A site that mixes exposed hydrocarbon with charged side chains and open backbone groups poses a chemical problem: a binder must cover the greasy parts without leaving polar groups cut off from both water and a partner. The site here, formed by an N-terminal helix and a nearby stretch of loops and short helix, belongs to a bacterial DksA/TraR C4-type zinc finger domain-containing protein.

Target sequence: MQYPKNLLQPIWEYLKKLETDLLTRKKQIAKEDPFADTARLNDNADDGTEAAEQFGHDQAEAMKGETEGVLSRVRGAMKRIDEGVYGKCMACGSMIDTDRLGIDPTAELCLSCAKKNNK

The starting design was an 86-residue minibinder that faced the site mainly with its third and fourth helices.

Starting sequence: GGPGMTKREFAALFPDTEELERAVERLPPEYRVAYYLFLSIIYEAYVRARRLGDYERAELVFEAYRKFRELIREAIEEAREEAAAQ

A model of the two together, with the target as the first chain:
């Protein structure tokens, strides 16, 4: 069974809004990174300032990675809607439970196949 | 314990939900499954947004659900017109 494509449009629009928000967040993370000005870190900084800048940079890198991971999954879900395979388990072809897709609309595997891949 | 609002309580924020769901039950099964799928997605997104204090996102999610309900009503109307044309 495939979902009627016009009924997936609201899901696609929700995912598109989420993509836009993630892109904005990625820009904000980059803007707030103490290392954003590559000219050089300030030579006038004391030791406490340099340590705070390194900590802030490490946090920015972690948040960037998380944001890019979610962004990739959101784009994948949108592509699956465009291709007409949204909601099908990529491993077994069965429909993914609606509760699982409610929690994670980017899910690619049904619960059973997801468990097999995690042992 | 548990979260505050349930999925049924969320759906009941729209006073016409019982009427809509009765009409959905008369559509082909794929429409019924699509309706409950989107309700689940939107409910989880709404609860998450409110838990995080992101009320702007909660409002956007609520509006997306309102648009979805309009699409379902259009599908119901189309099904009635096709039956009448036969």
């Amino acid at each position: 069974m495939q979902y009627p494509k016009n009924l997936l449009q609201p899901i696609w629009e929700y995912l598109k809004k989420l993509e836009t928000d993630l892109l904005t967040r990625k820009k904000q993370i980059a803007k707030e990174d103490p290392f954003a000005d590559t000219a050089r870190l300030n030579d006038n900084a004391d030791d406490g300032t340099e340590a705070a800048e390194q900590f802030g940079h490490d946090q920015a890198e972690a948040m960037k990675g998380e944001t890019e991971g979610v962004l990739s999954r959101v784009r994948g879900a949108m592509k699956r809607i465009d291709e007409g395979v949204y909601g099908k388990c990529m491993a077994c072809g069965s429909m993914i439970d609606t509760d699982r897709l409610g929690i994670d609309p980017t899910a690619e595997l049904c619960l059973s196949c997801a468990k097999k891949n995690n042992k | 314990g548990g979260p505050g609002m349930t999925k049924r309580e969320f759906a009941a924020l729209f006073p016409d939900t019982e009427e809509l769901e009765r009409a959905v039950e008369r559509l082909p099964p794929e429409y019924r499954v699509a309706y409950y799928l989107f309700l689940s997605i939107i409910y989880e997104a709404y609860v998450r947004a409110r838990r995080l204090g992101d009320y702007e996102r909660a409002e956007l999610v609520f509006e997306a659900y309102r648009k979805f309900r309009e699409l379902i009503r259009e599908a119901i109307e189309e099904a009635r017109e096709e039956a009448a044309a036969q």

All structures and mutational effects were computed, and none was measured in an experiment. Each trial was built on, and compared with, the best design up to that point, called the working design.

## Trial 1: I41R

For I41R, the model expected binding to fall sharply. Ile41, on binder helix 3, lay against the target's Ile11, Tyr14, Gly102 and Pro105, spanning both halves of the site. With arginine there, the binder could not be placed reliably. A long, charged side chain probably could not be accommodated in such nonpolar surroundings, and Ile41 stayed.

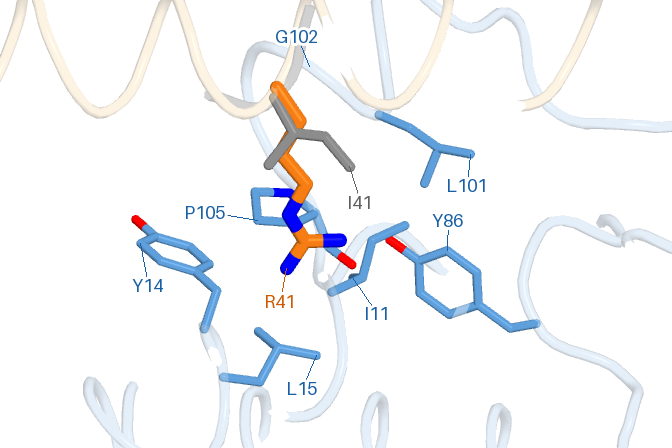
I41R laid onto the earlier design's pose near target Ile11, Tyr14, Gly102 and Pro105, with the old side chain gray, the new one orange and target residues blue. The close-ups each come from a single predicted structure, whose polar contacts are dashed; the description keeps to bonds found in a majority of the models.

## Trial 2: A34I

Incorporating A34I was predicted to leave affinity about the same. Ala34, on binder helix 3, touched the target's Tyr3 and Leu7, and isoleucine touched the same pair. There seemed to be room for the extra carbons, but they reached no new partner. Alanine was retained.

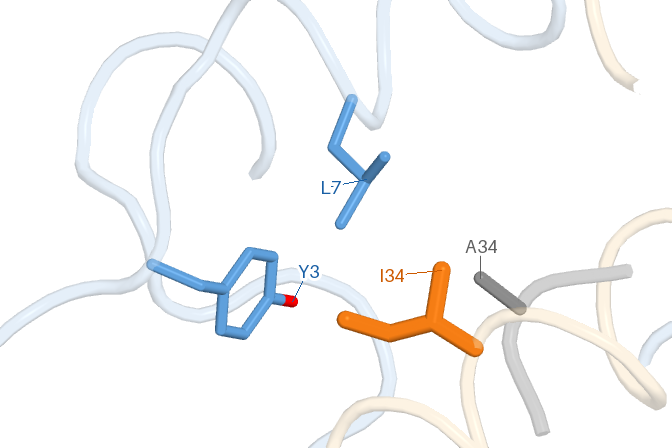
A34I beside target Tyr3 and Leu7.

## Trial 3: E44L

For predicted binding to the target, E44L was harmful. The binder's Glu44 rested on target Gly102 and Ile103, whereas the leucine variant gave no trustworthy bound structure. Glutamate may suit this spot because its methylene groups can pack while its charged tip stays in water. The mutation was dropped.

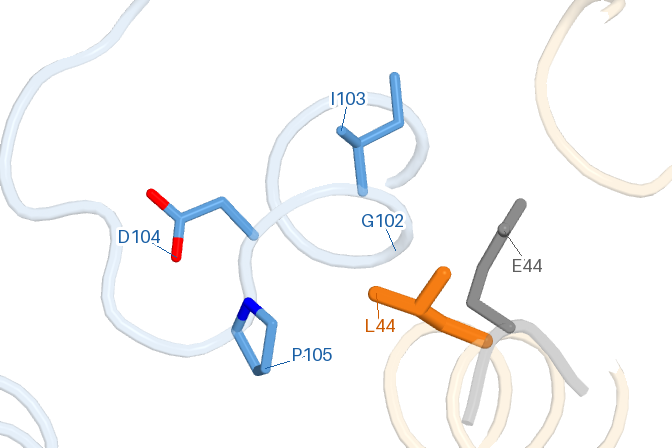
E44L with target Gly102, Ile103, Asp104 and Pro105.

## Trial 4: V33Y

V33Y was likely a large improvement, according to the model. Val33, on binder helix 3, reached only the target's Tyr3. Tyrosine kept that contact, extended to target Met95 and Thr98, and formed a hydrogen bond to the backbone of Ile96. Nearby, binder Leu37 traded target Tyr3 for Ile11 and Tyr86, while binder Leu60 lost target Lys17.

Tyrosine plausibly met both demands of the site, covering nonpolar surface with its ring and satisfying a backbone group with its hydroxyl. V33Y entered the working design.

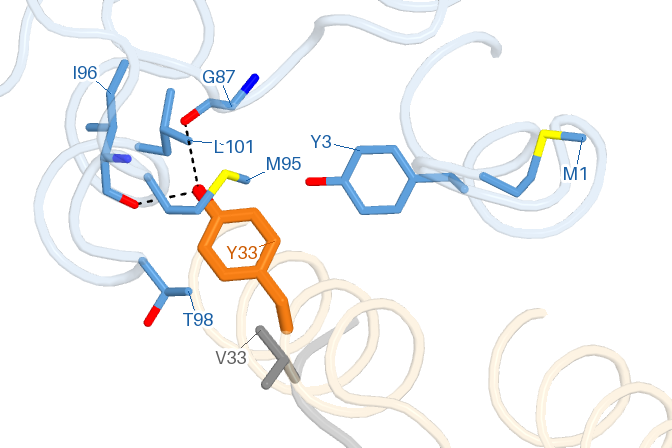
V33Y among target Tyr3, Met95, Ile96 and Thr98.

## Trial 5: Y31T

Here Y31T kept computed binding roughly steady. Tyr31, early in binder helix 3, contacted the target's Pro4 and Leu7. Threonine held only Leu7, and binder Ile41 lost touch with target Gly102. The aromatic ring therefore looked dispensable, but with nothing gained, Tyr31 remained.

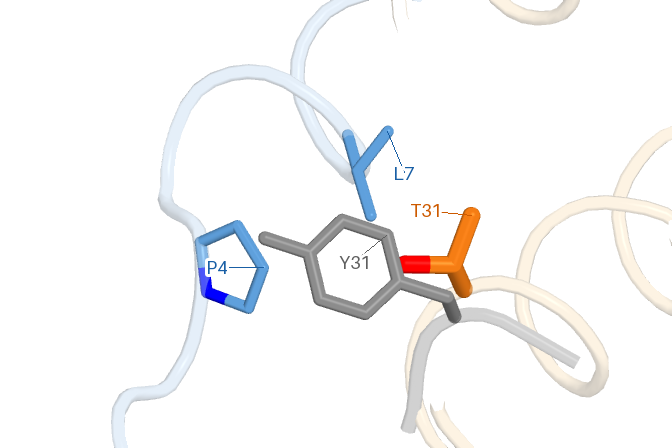
Y31T next to target Pro4 and Leu7.

## Trial 6: Y31L

Relative to the working design, Y31L was predicted to bind worse. Leucine kept the target's Pro4 and gave up Leu7, the reverse of threonine, and binder Phe68 came away from target Pro10. Since the smaller threonine was tolerated, lost bulk alone was an unlikely cause. Leucine's shape may instead have disturbed the fit along the target helix. It was not kept.

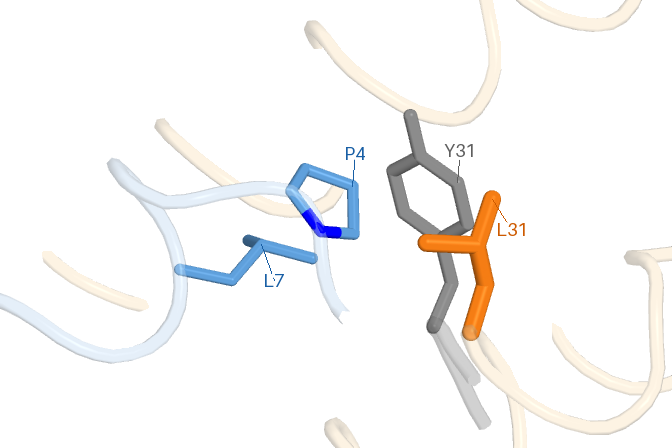
Y31L next to target Pro4 and Leu7.

## Trial 7: A45L

For A45L, the model expected binding to fall. Both alanine and leucine at this helix 3 position met the target's Tyr14. With leucine, however, binder Ile41 lost that same tyrosine and binder Phe68 lost target Pro10. The larger side chain probably acted as a wedge where the two proteins already sat close together, so Ala45 stayed.

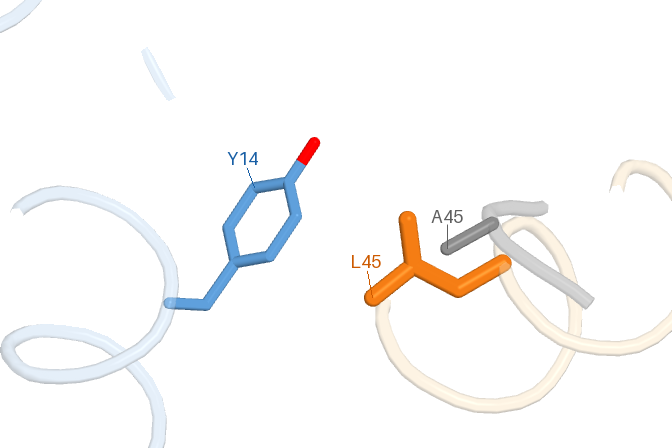
A45L against target Tyr14.

## Trial 8: S40A

Incorporating S40A was predicted to reduce affinity. The binder's Ser40 only grazed target Thr98, Asp99 and Gly102, while alanine settled against Thr98. Elsewhere, binder Lys67 gained a salt bridge to target Glu13, binder Leu71 reached target Leu7, and binder Ile41 lost target Gly102.

These contacts did not readily explain the decline. One possibility is that a hydroxyl makes a better neighbour than a methyl group for the carboxylate of target Asp99. Serine was retained.

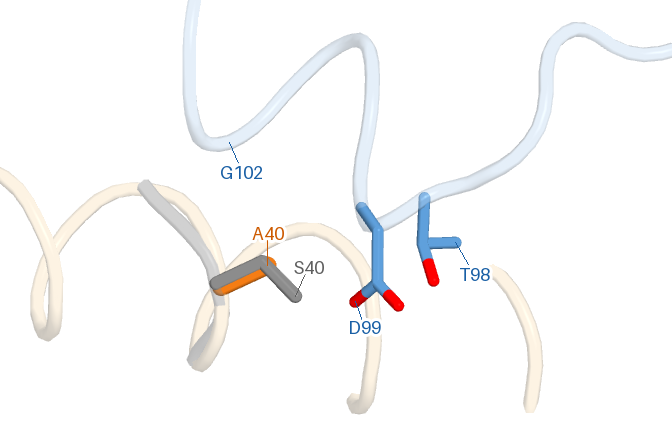
S40A near target Thr98, Asp99 and Gly102.

## Trial 9: I42F and L60F

Together, I42F and L60F were likely an improvement in modelled binding. Neither original residue had a stable target contact in the working design. Phe42, on binder helix 3, covered the target's Pro10, Ile11 and Tyr14, and Phe60, on helix 4, lay against the target's Glu13 and Lys17. Binder Phe38 also picked up target Leu8, and binder Phe68 picked up target Leu7.

The rings apparently bridged gaps that the aliphatic side chains could not, although this trial could not divide the credit between them. Both were carried forward.

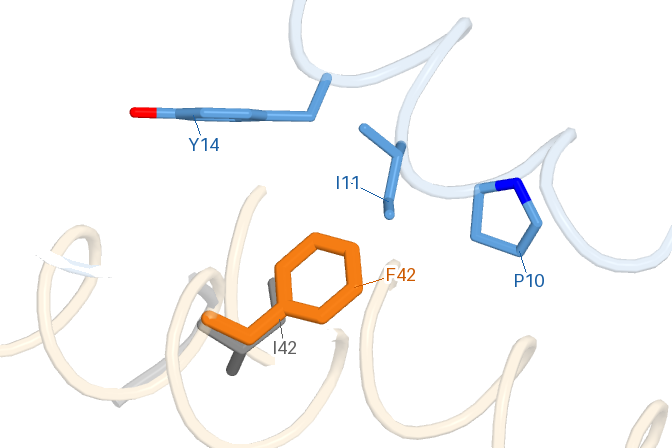
I42F facing target Pro10, Ile11 and Tyr14.

## Trial 10: Y33F and Y36H

Here Y33F with Y36H lowered computed binding greatly. Lacking the hydroxyl, binder Phe33 made no hydrogen bond to the backbone of target Ile96, and it lost Tyr3 and Thr98, keeping only Met95. Binder His36 brushed target Thr98, much as tyrosine had. Binder Ser40 lost a hydrogen bond to target Asp99 that the working design had by then acquired, and packing along the target helix shifted from Pro10 and Ile11 toward Leu7.

The missing hydroxyl at position 33 was the more obvious suspect, but neither mutation was tested alone. Both were discarded.

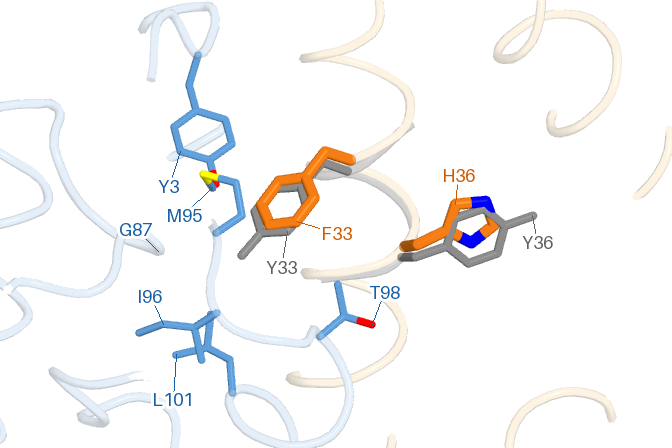
Y33F and Y36H with target Tyr3, Met95, Ile96 and Thr98.

## Trial 11: Y33A and F42W

For predicted binding, the combination of Y33A and F42W was harmful. Binder Ala33 touched only target Met1, giving up the tyrosine's packing and its backbone hydrogen bond. Binder Trp42 met the same target residues as phenylalanine had. Among other shifts, binder Leu37 left target Ile11 and Tyr86 and returned to Tyr3, undoing the move seen with V33Y.

This again suggested a role for Tyr33, though the effect of tryptophan could not be separated out. The working design was unchanged.

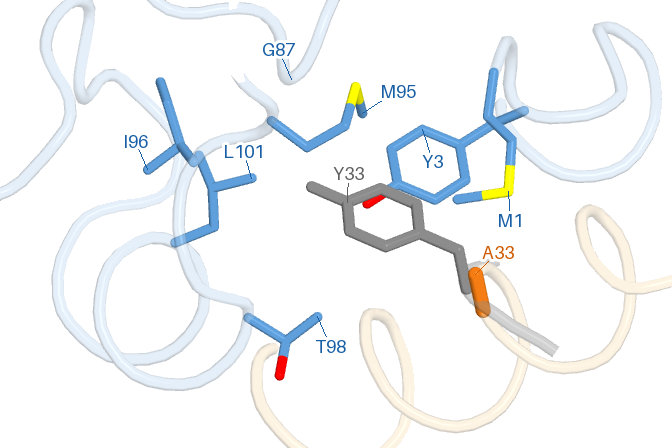
Y33A with target Met1, Tyr3, Met95, Ile96 and Thr98.

## Trial 12: F38A

Relative to the working design, F38A was predicted to bind better. Phe38, on binder helix 3, had contacted the target's Leu8, Pro10 and Ile11. Alanine scarcely reached Ile11, and binder Leu37 lost target Thr98.

Contacts were only lost, so they did not account for the gain. Because binder Phe42 now covered target Pro10 and Ile11 as well, two rings one helical turn apart may have been crowding the same patch. F38A was carried forward.

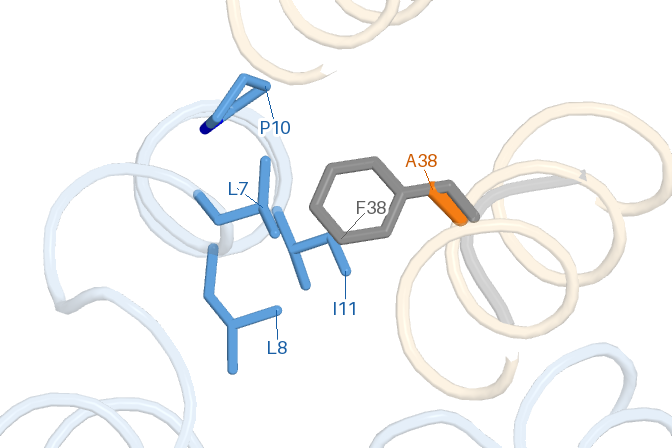
F38A beside target Leu7, Leu8, Pro10 and Ile11.

## Trial 13: Y36I and I41Y

For Y36I with I41Y, the model expected binding to fall steeply. Binder Ile36 made firmer contact with target Thr98 than tyrosine had. Binder Tyr41 kept the target's Ile11, Tyr14 and Pro105 but lost Tyr86, and the hydrogen bond from binder Ser40 to target Asp99 disappeared.

Taken with I41R, this suggested that the pocket around position 41 disfavors long side chains with polar ends, although Y36I may have contributed. Neither mutation was kept.

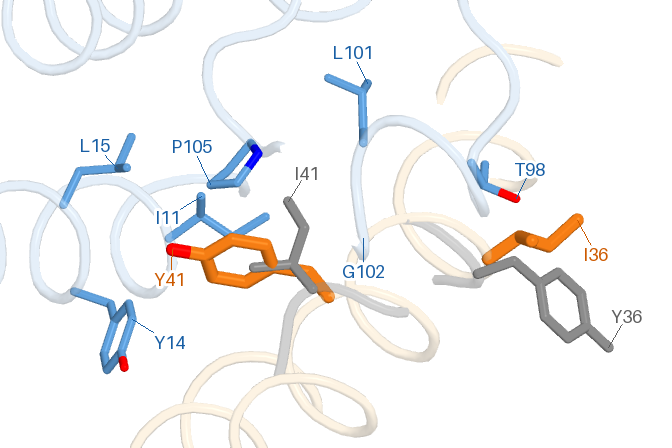
I41Y and Y36I among target Ile11, Tyr14, Thr98 and Pro105.

## Trial 14: E56S and R57E

The pair E56S and R57E was likely a wash for predicted affinity. On binder helix 4, Glu56 had formed a salt bridge with target Lys17, and Arg57 another with target Asp21. Ser56 made no lasting contact, while Glu57 took over the bridge to Lys17 and sat near the like charge of Asp21. Binder Phe60 also lost target Glu13.

Salt bridges exposed to water often contribute little net energy, which may explain the tolerance. The original pair stayed.

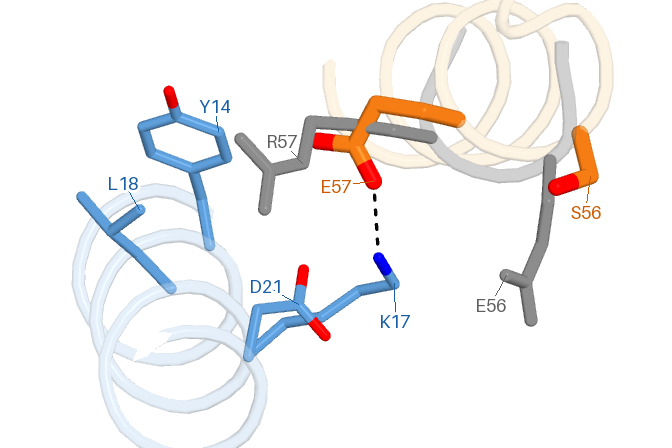
R57E and E56S near target Lys17 and Asp21.

## Trial 15: F60N

Here F60N kept modelled binding about level. The binder's Phe60 had lain across target Glu13, Tyr14 and Lys17, and asparagine held none of them consistently. Binder Val61 lost target Tyr14, while binder Tyr33 gained target Met1. Since this ring could go at little cost, Phe42 was probably the more useful half of trial 9, though the background had since changed. Phe60 remained.

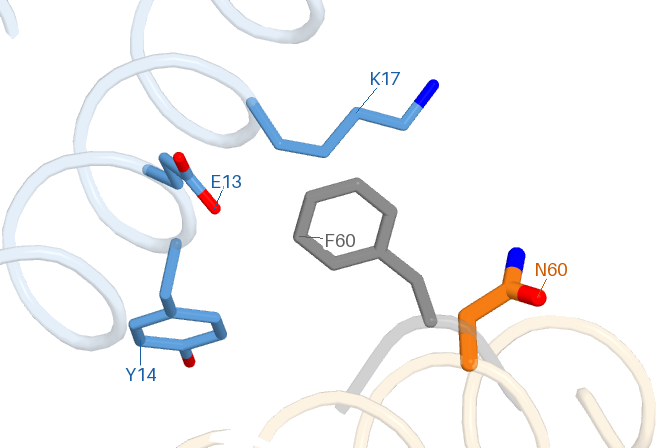
F60N opposite target Glu13, Tyr14 and Lys17.

## Trial 16: Y36K

Relative to the working design, Y36K was expected to bind about the same. Binder Tyr36 had only skimmed target Thr98, whereas lysine leaned against it, and binder Tyr33 again gained target Met1. Acceptance of a charge in place of a ring suggested a position at the solvent-exposed rim. The mutation was not adopted.

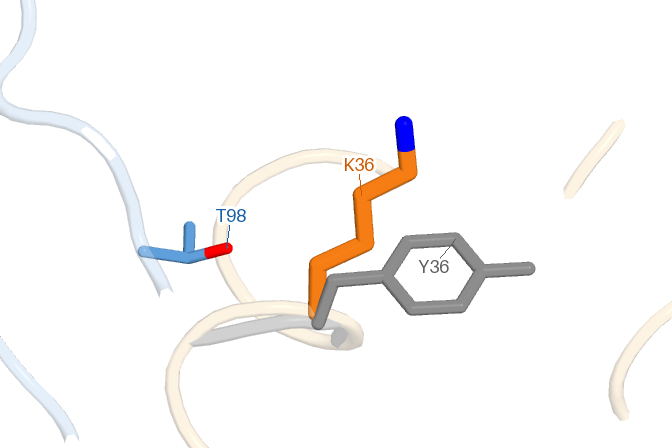
Y36K beside target Thr98.

## The final design and what the site favored

The best design overall was that of trial 12, carrying V33Y, F38A, I42F and L60F. It was predicted to bind far better than the start, and its interface was modelled with confidence.

Final sequence: GGPGMTKREFAALFPDTEELERAVERLPPEYRYAYYLALSIFYEAYVRARRLGDYERAEFVFEAYRKFRELIREAIEEAREEAAAQ

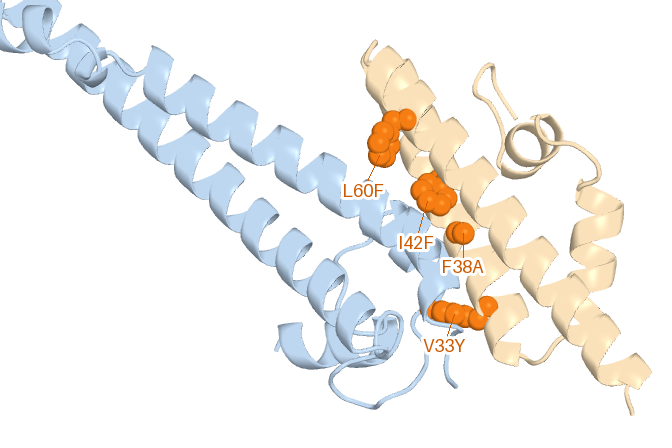
The whole final complex, with the target pale blue, the binder pale orange and the side chains that differ from the start as orange spheres.

The predictions favored an interface carried by binder helix 3. They preferred tyrosine at position 33, with its ring against target Tyr3, Met95 and Thr98 and a hydrogen bond to the Ile96 backbone. At position 41 they preferred a compact, nonpolar isoleucine among target Ile11, Tyr14, Tyr86 and Pro105, supported by binder Leu37. An aromatic ring at 42, over target Pro10, Ile11 and Tyr14, did best with a small alanine at 38. Around this core, the model favored a small hydroxyl-bearing residue at 40, glutamate at 44 and alanine at 45.

Binder positions 34, 56, 57 and 60 tolerated the changes tried, as did 36 with lysine and 31 with threonine. The predictions argued against large polar or charged side chains at 41, giving up the tyrosine at 33 or the hydroxyl at 40, and leucine at 31, 44 or 45. Added hydrophobic bulk was favored where it reached uncovered target surface, and was best avoided where it might crowd a close fit or displace a useful polar group.